Changing a nanobody against a Leucobacter G39P-domain protein

The target is the replicative helicase inhibitor G39P N-terminal domain-containing protein from Leucobacter.

Target sequence: MKKSEVAKLLAIVSAFDHRRVAAEHVEAWAAVIGHLPFGDAEEAVRRHLQTSHEWLMPVHVVEGVAALRRERAWEPPVLTPEERQLCAAAGVPAEEFVERRDEPGWVDHLRGKWLGIEQ

Starting nanobody, numbered sequentially along the chain: QVQLVESGGGSVQAGGSLRLSCAASGYISDDFVYAWFRQAPGKGDERVAVIASSLGLRNYADSVKGRFTISQDNAKNTVYLQMNSLKPEDTALYYCASFGVDEDGDFTENWGQGTQVTVSS

Predicted structure:
């Protein structure tokens, strides 16, 4: 990220915890977080400010970005072969199935629709 | 530079309400973060509320949670502090600040002159 983007992050932090920010703080933070994408770093700061009372340090940004990257690499739970067949037959995207499979009666409704179409 | 002008202060009885305004002008970015601070007689500055609209975040001092609400109107470049259920302890000079980066990409902070709030028993 650019040095001006590091300064933007420090402006957010300063507004929330009232810390003083000078040019040497921007340089020090850039040395630790400057290689990270700004969007990821911004989200890591946002999450920290929502979830923690800890004084935000550059390491929290590094750790927060690592957590975001792990979340992106996460895949939906593997569907069983039966669940894949049901989605394909009913024309339901796997993402929708994962969101709705715990709704009472929804899966049973899909099975009825599948059997009705085939019969 | 950003210029900040507060208004809406005054005297009110305990339990009353006031709404403070902070009008921003000059160089303004949608990434700017705004805060309200107050200084009571004989006390240091207290951060009362903060709003970072670009992040969807607001935060409040414990002493004002549930009573005060910070908001922002981007069309008017104005930040508000709605103050309800006012107590004598809320008597202070209230002032707003902006935090962001200037046209050159350098960190900048700007402060208003303040508006007095007086809450009587």
């Amino acid at each position: 990220m650019k040095k001006s983007e590091v300064a933007k992050l420090l402006a957010i932090v300063s507004a929330f915890d009232h810390r003083r920010v000078a040019a040497e703080h921007v340089e020090a933070w850039a040395a630790v977080i400057g290689h990270l994408p700004f969007g990821d770093a911004e989200e890591a700061v946002r999450r920290h400010l929502q979830t923690s009372h800890e004084w935000l340090m550059p390491v929290h940004v590094v750790e927060g970005v690592a957590a975001l990257r792990r979340e992106r690499a996460w895949e939906p739970p593997v569907l069983t072969p039966e669940e894949r067949q049901l989605c394909a037959a009913a024309g339901v995207p796997a993402e929708e199935f994962v969101e709705r499979r715990d709704e009472p009666g929804w899966v049973d409704h899909l099975r009825g629709k599948w059997l009705g179409i085939e019969q | 530079q950003v210029q900040l002008v507060e208004s809406g202060g005054g005297s009110v009885q305990a339990g009353g309400s006031l709404r403070l305004s902070c009008a921003a002008s000059g160089y303004i970015s949608d990434d700017f973060v705004y805060a309200w601070f107050r200084q009571a007689p004989g006390k240091g500055d207290e951060r009362v509320a903060v709003i970072a609209s670009s992040l969807g975040l607001r935060n409040y001092a414990d002493s004002v949670k549930g009573r005060f609400t910070i908001s922002q109107d981007n069309a008017k470049n104005t930040v508000y502090l709605q103050m309800n259920s006012l107590k004598p302890e809320d008597t202070a000079l209230y002032y707003c600040a902006s935090f962001g980066v200037d046209e050159d990409g350098d960190f900048t902070e700007n402060w208003g002159q303040g508006t007095q709030v007086t809450v009587s028993s």

All structures and shifts in binding here are predicted, not measured.

1. In CDR2 of our template, the starting nanobody, L55 rests against target I12, E42 and R46, and L57 against target F16, R46, L49 and Q50. After L55S/L57I, does predicted binding go down? Yes, steeply, and the candidate has no reliable placement. Serine removes hydrophobic surface and isoleucine reshapes it, so either could be responsible.

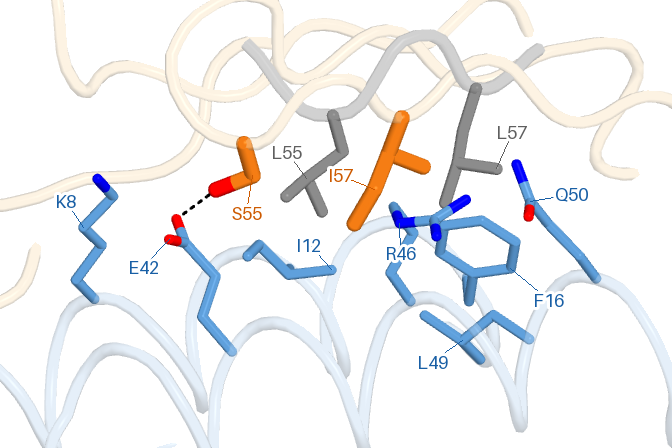
L55S/L57I near target I12, F16, R46 and L49, with old side chains gray, new ones orange and target residues blue. Only one of the repeated predictions is pictured each time, with dashes for its possible hydrogen bonds; the discussion ignores those that don't recur across predictions.

2. D31, in CDR1, forms a salt bridge with target K8. Is binding preserved with D31E? No, it is predicted to fall sharply, with no trustworthy pose. Glutamate keeps the charge but adds a carbon, so the bridge may depend on reach.

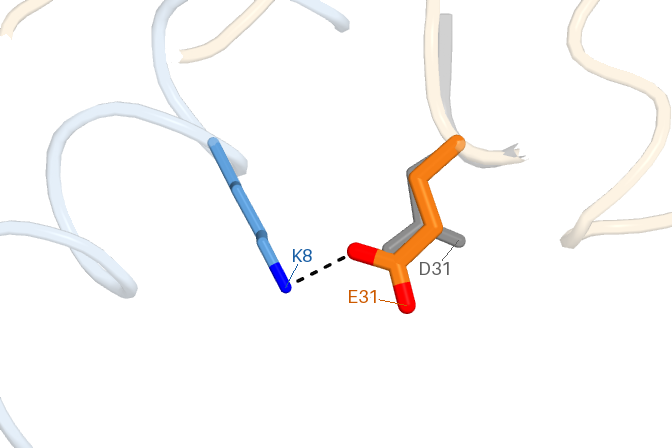
D31E beside target K8.

3. G105, in CDR3, grazes target S4 and A7. If the template acquires G105T, which way does binding move? Far downward in the prediction, which finds no convincing complex. A branched side chain may crowd the target or restrict the loop.

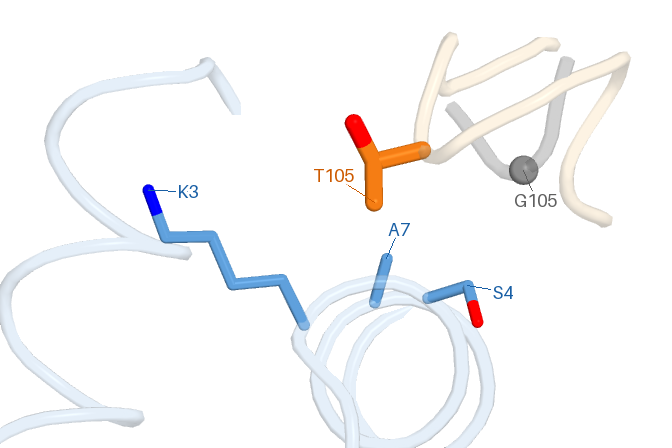
G105T with target K3, S4 and A7.

4. Would L57T, replacing the leucine that lies against target F16, R46, L49 and Q50, hurt the binder's grip? Yes, the modelled grip is much weaker and the placement uncertain. Threonine is shorter and more polar, probably a poor cover for this largely greasy patch.

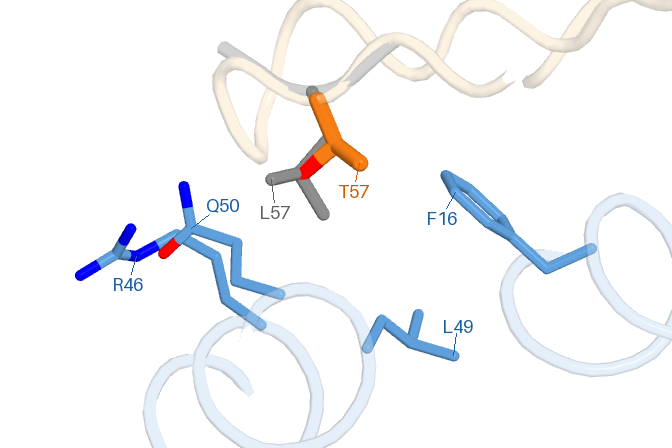
L57T laid onto the template's pose, near target F16, R46, L49 and Q50.

5. G105S adds a small side chain where the glycine skims target S4 and A7. True or false: candidate and template bind about equally? False; predicted binding is far worse, without a dependable pose. Since serine fares like threonine, the loop may need glycine's backbone freedom or its lack of bulk.

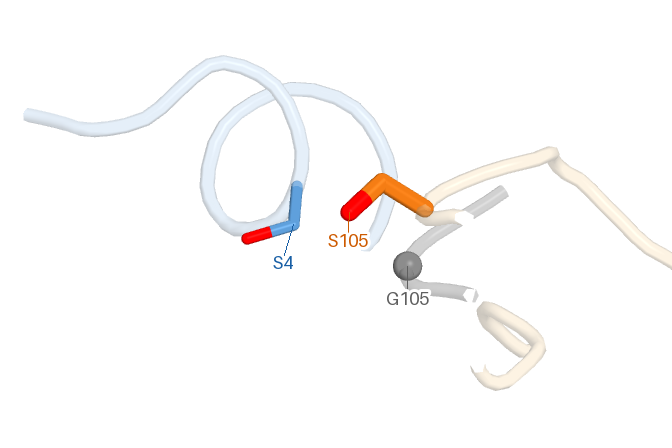
G105S beside target S4.

6. V101, in CDR3, sits against target A7 and K8. How should V101R rank against the template? Far below it in predicted binding, with no settled arrangement. A long, positive side chain next to K8 plausibly brings both crowding and repulsion.

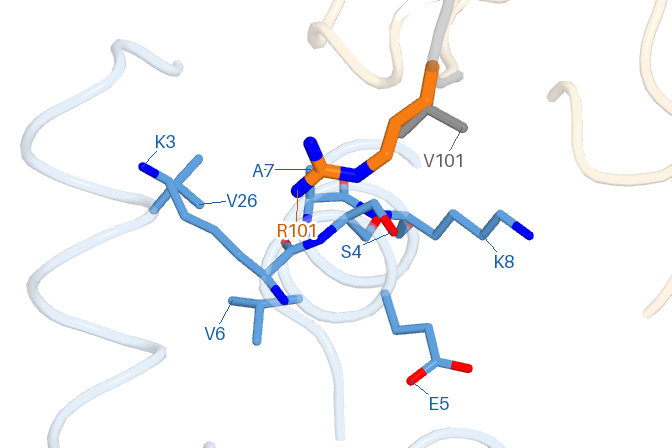
V101R laid onto the template's pose, near target S4, A7 and K8.

7. V50, in CDR2, contacts target A15 and F16, while F99, in CDR3, contacts target A11 and A15. Does binding drop after V50T/F99Y? No, it is predicted to rise, and this candidate becomes the template. Both residues keep their partners; T50 adds a hydrogen bond to the backbone of A15, and Y99 also reaches target S14. Each adds a hydroxyl while roughly keeping its shape, though their contributions cannot be separated.

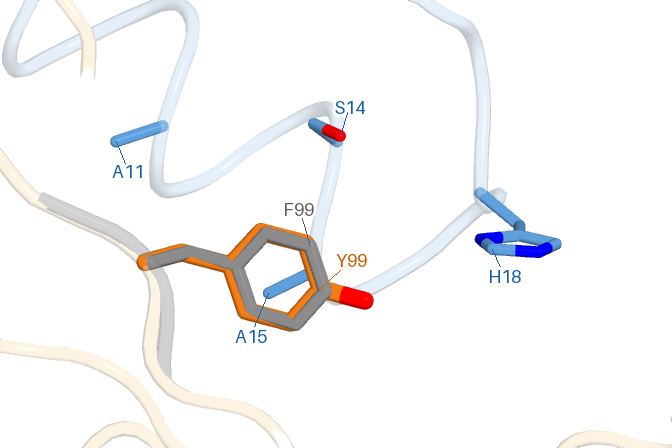
F99Y with target A11, S14, A15 and H18.

8. A52, in CDR2, touches target F16. Does binding survive A52L? No, computed binding is greatly reduced, and no credible pose emerges. There is probably too little room beside the ring for leucine.

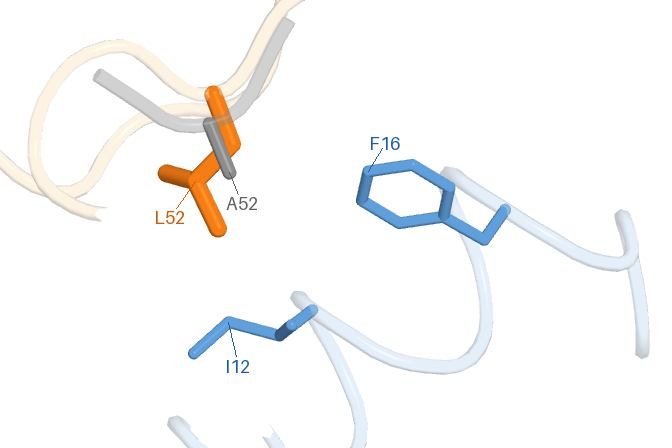
A52L near target I12 and F16.

9. D31 lies against target K8 and pairs with its charge, while L55 meets target I12, E42 and R46. Suppose the template takes D31P/L55V: where does binding go? Sharply down, by prediction, with the complex unresolved. Proline cannot form the salt bridge and valine has less reach than leucine; either loss could matter.

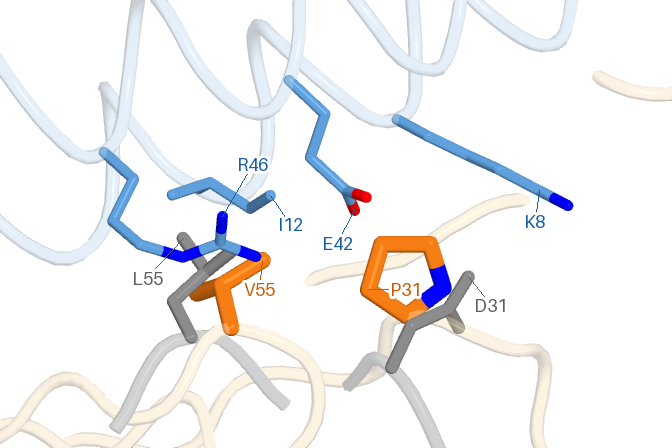
D31P/L55V with target K8, I12, E42 and R46.

10. Would L55F, enlarging the side chain against target I12, E42 and R46, weaken the hold? Yes, predicted binding is worse. F55 keeps those neighbours, adds target V45 and hydrogen-bonds through its backbone to R46, but binder A52 loses touch with target F16. The ring may gain its contacts by pushing the loop out of place.

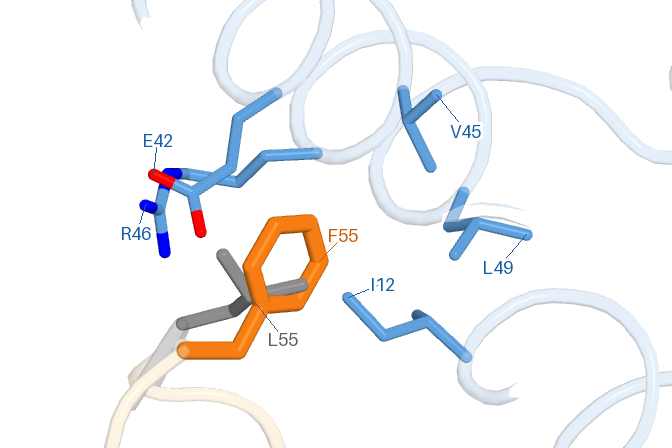
L55F among target I12, E42, V45, R46 and L49.

11. A52S adds a hydroxyl to the alanine facing target F16. The claim is that binding stays about equal: true or false? False; the candidate is predicted to bind worse. S52 still touches F16, so contacts alone don't explain it. Taken with A52L, this suggests a site that prefers something both small and nonpolar.

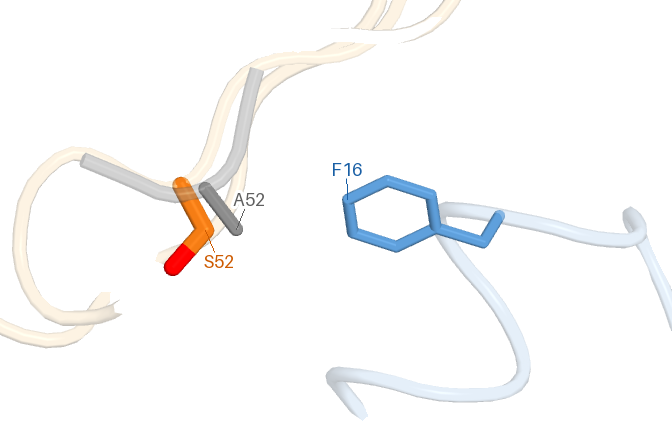
A52S beside target F16.

12. S54, in CDR2, has no lasting contact with the target. Where does S54N rank? Above the template in predicted binding, so the change is carried forward. N54 just brushes target E42. Its longer polar side chain may suit that charged edge, but so light a contact is a thin explanation.

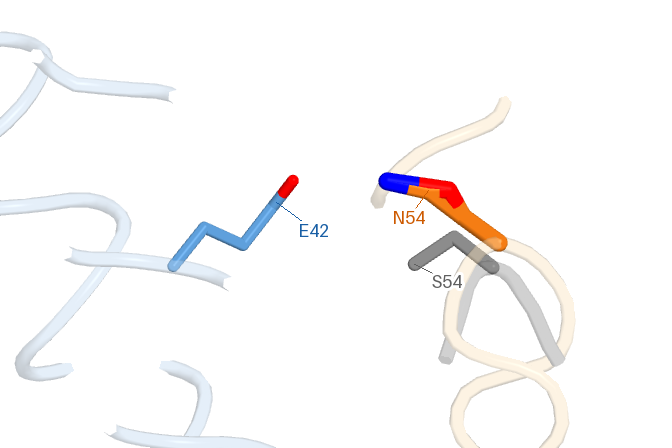
S54N near target E42.

13. T50 touches target A15 and F16 and hydrogen-bonds to the A15 backbone, while N54 brushes target E42. Does T50H/N54L lower binding? Yes, by a wide predicted margin, leaving no reliable pose. Histidine may be too bulky, or leucine ill suited to an acidic neighbour; this candidate cannot distinguish the two.

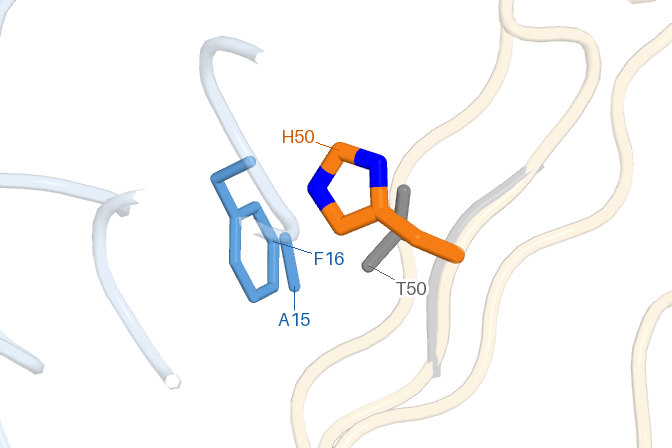
T50H laid onto the template's pose, near target A15 and F16.

14. N59, in CDR2, leans on target F16. Is binding retained with N59Q? Retained and improved, says the prediction, and the candidate becomes the template. Q59 still meets F16, while binder F107 loses a contact with target L10. The longer side chain might settle better against the ring, but the contacts give no clear reason.

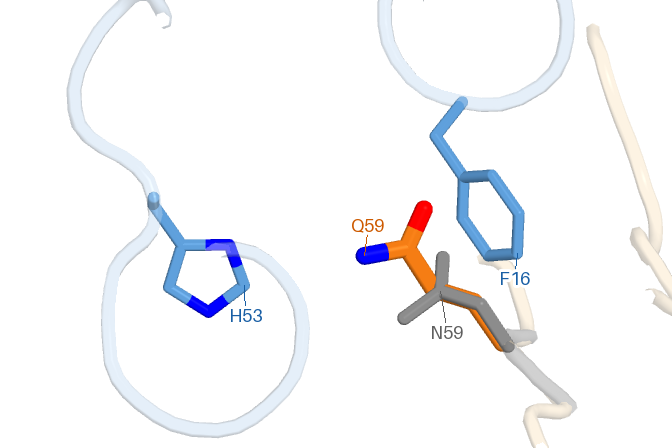
N59Q with target F16 and H53.

15. V33, in CDR1, contacts target I12 and A15. With V33Y, which direction would binding take? Probably neither; the prediction is about flat, and the template stays. Y33 keeps I12 and trades A15 for A11. Elsewhere, binder R47 loses its hydrogen bond and contact with target H18, while binder Y99 hydrogen-bonds to H18, W111 touches it, and F107 regains target L10. Gains and losses seem to cancel.

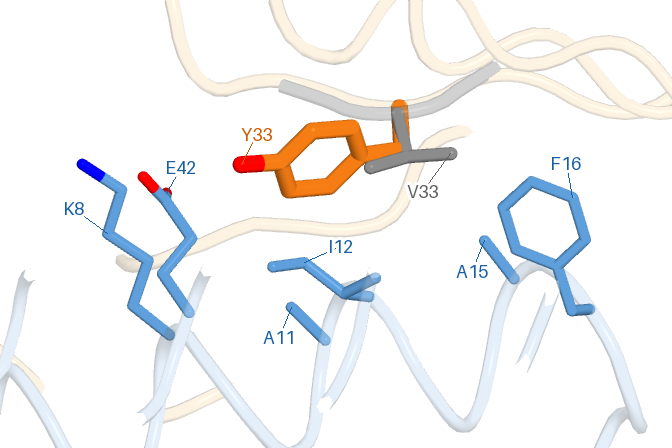
V33Y near target A11, I12 and A15.

16. D106, in CDR3, only skims target A7. Would D106N harm binding? No, it is expected to hold steady, and the change is not kept. N106 skims A7 too, suggesting that the negative charge contributes little here.

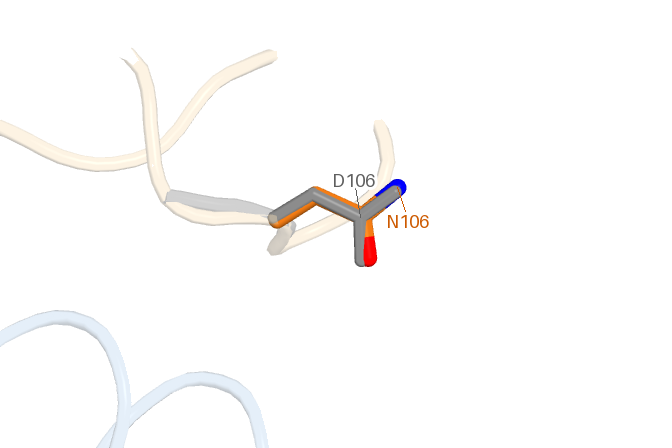
D106N, with no target residue close enough to be drawn.

17. V33I lengthens the valine beside target I12 and A15. Candidate and template bind about equally: true or false? True, as predicted binding goes, so valine stays. I33 keeps the same partners, while target H18 gains binder W111 and loses its hydrogen bond and contact with binder R47. Position 33 appears to tolerate larger side chains without profiting from them.

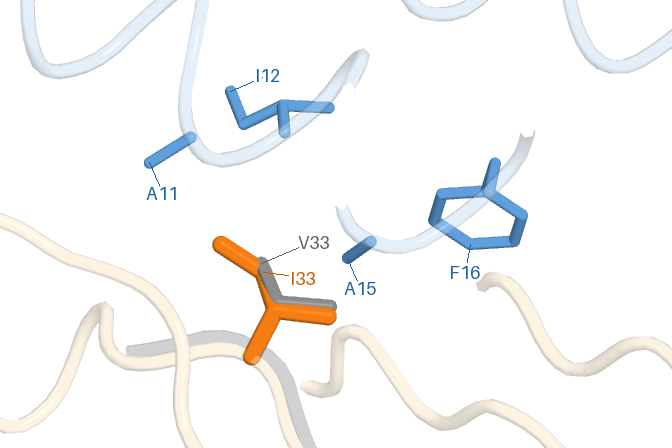
V33I with target A11, I12, A15 and F16.

18. L57 still lies against target F16, R46, L49 and Q50. How does L57T rank on the present template? Far below it in computed binding, again without a believable pose. The changes gathered elsewhere apparently cannot replace leucine's hydrophobic reach.

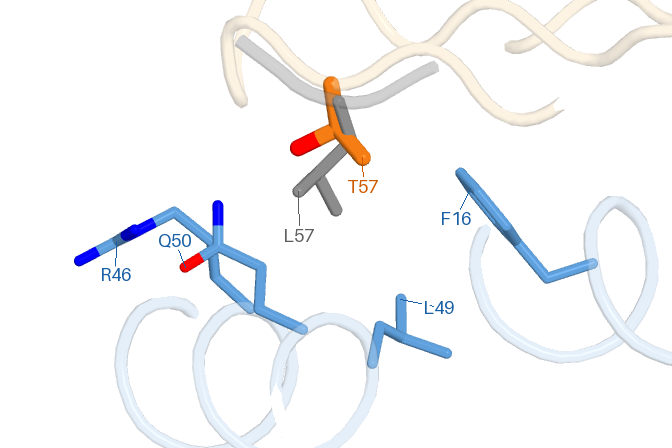
L57T laid onto the template's pose, with target F16, R46, L49 and Q50.

The best design is candidate 14, carrying V50T/S54N/N59Q/F99Y. It is predicted to bind far better than the starting nanobody, with a confidently modelled interface.

Final sequence: QVQLVESGGGSVQAGGSLRLSCAASGYISDDFVYAWFRQAPGKGDERVATIASNLGLRQYADSVKGRFTISQDNAKNTVYLQMNSLKPEDTALYYCASYGVDEDGDFTENWGQGTQVTVSS

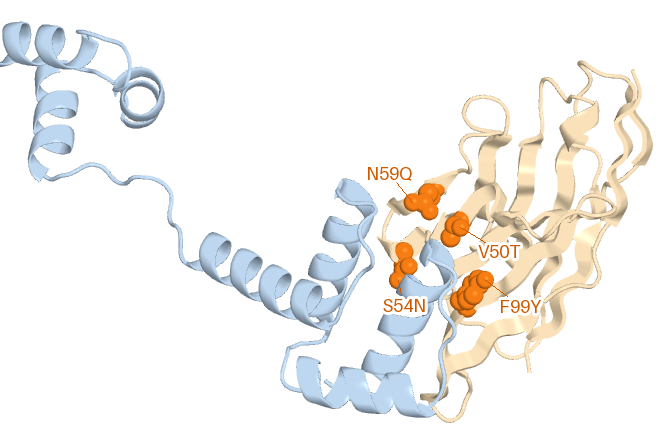
The whole final complex, with the target pale blue, the binder pale orange and side chains that differ from the start as orange spheres.

So what does this target want? The predictions favor close cover of the helical face bearing its A11, I12, A15 and F16. Binder CDR2 surrounds F16 with T50, a small nonpolar A52, L57 and Q59, while L55 and L57 extend onto the neighbouring helix around target R46. In CDR3, aromatic Y99 and F107 cover target A11 and S14, and compact V101 meets target A7 and K8. Aspartate at binder 31 pairs with that lysine, and framework F37 and R47 hold target H18.

The predicted gains come from modest changes to polar side chains: threonine at 50 together with tyrosine at 99, asparagine at 54 and glutamine at 59. Binder positions 33 and 106 tolerate the changes tried. The predictions argue against lengthening D31, adding bulk or polarity at 52, an aromatic ring at 55, threonine at 57, arginine at 101, and giving G105 even a small side chain.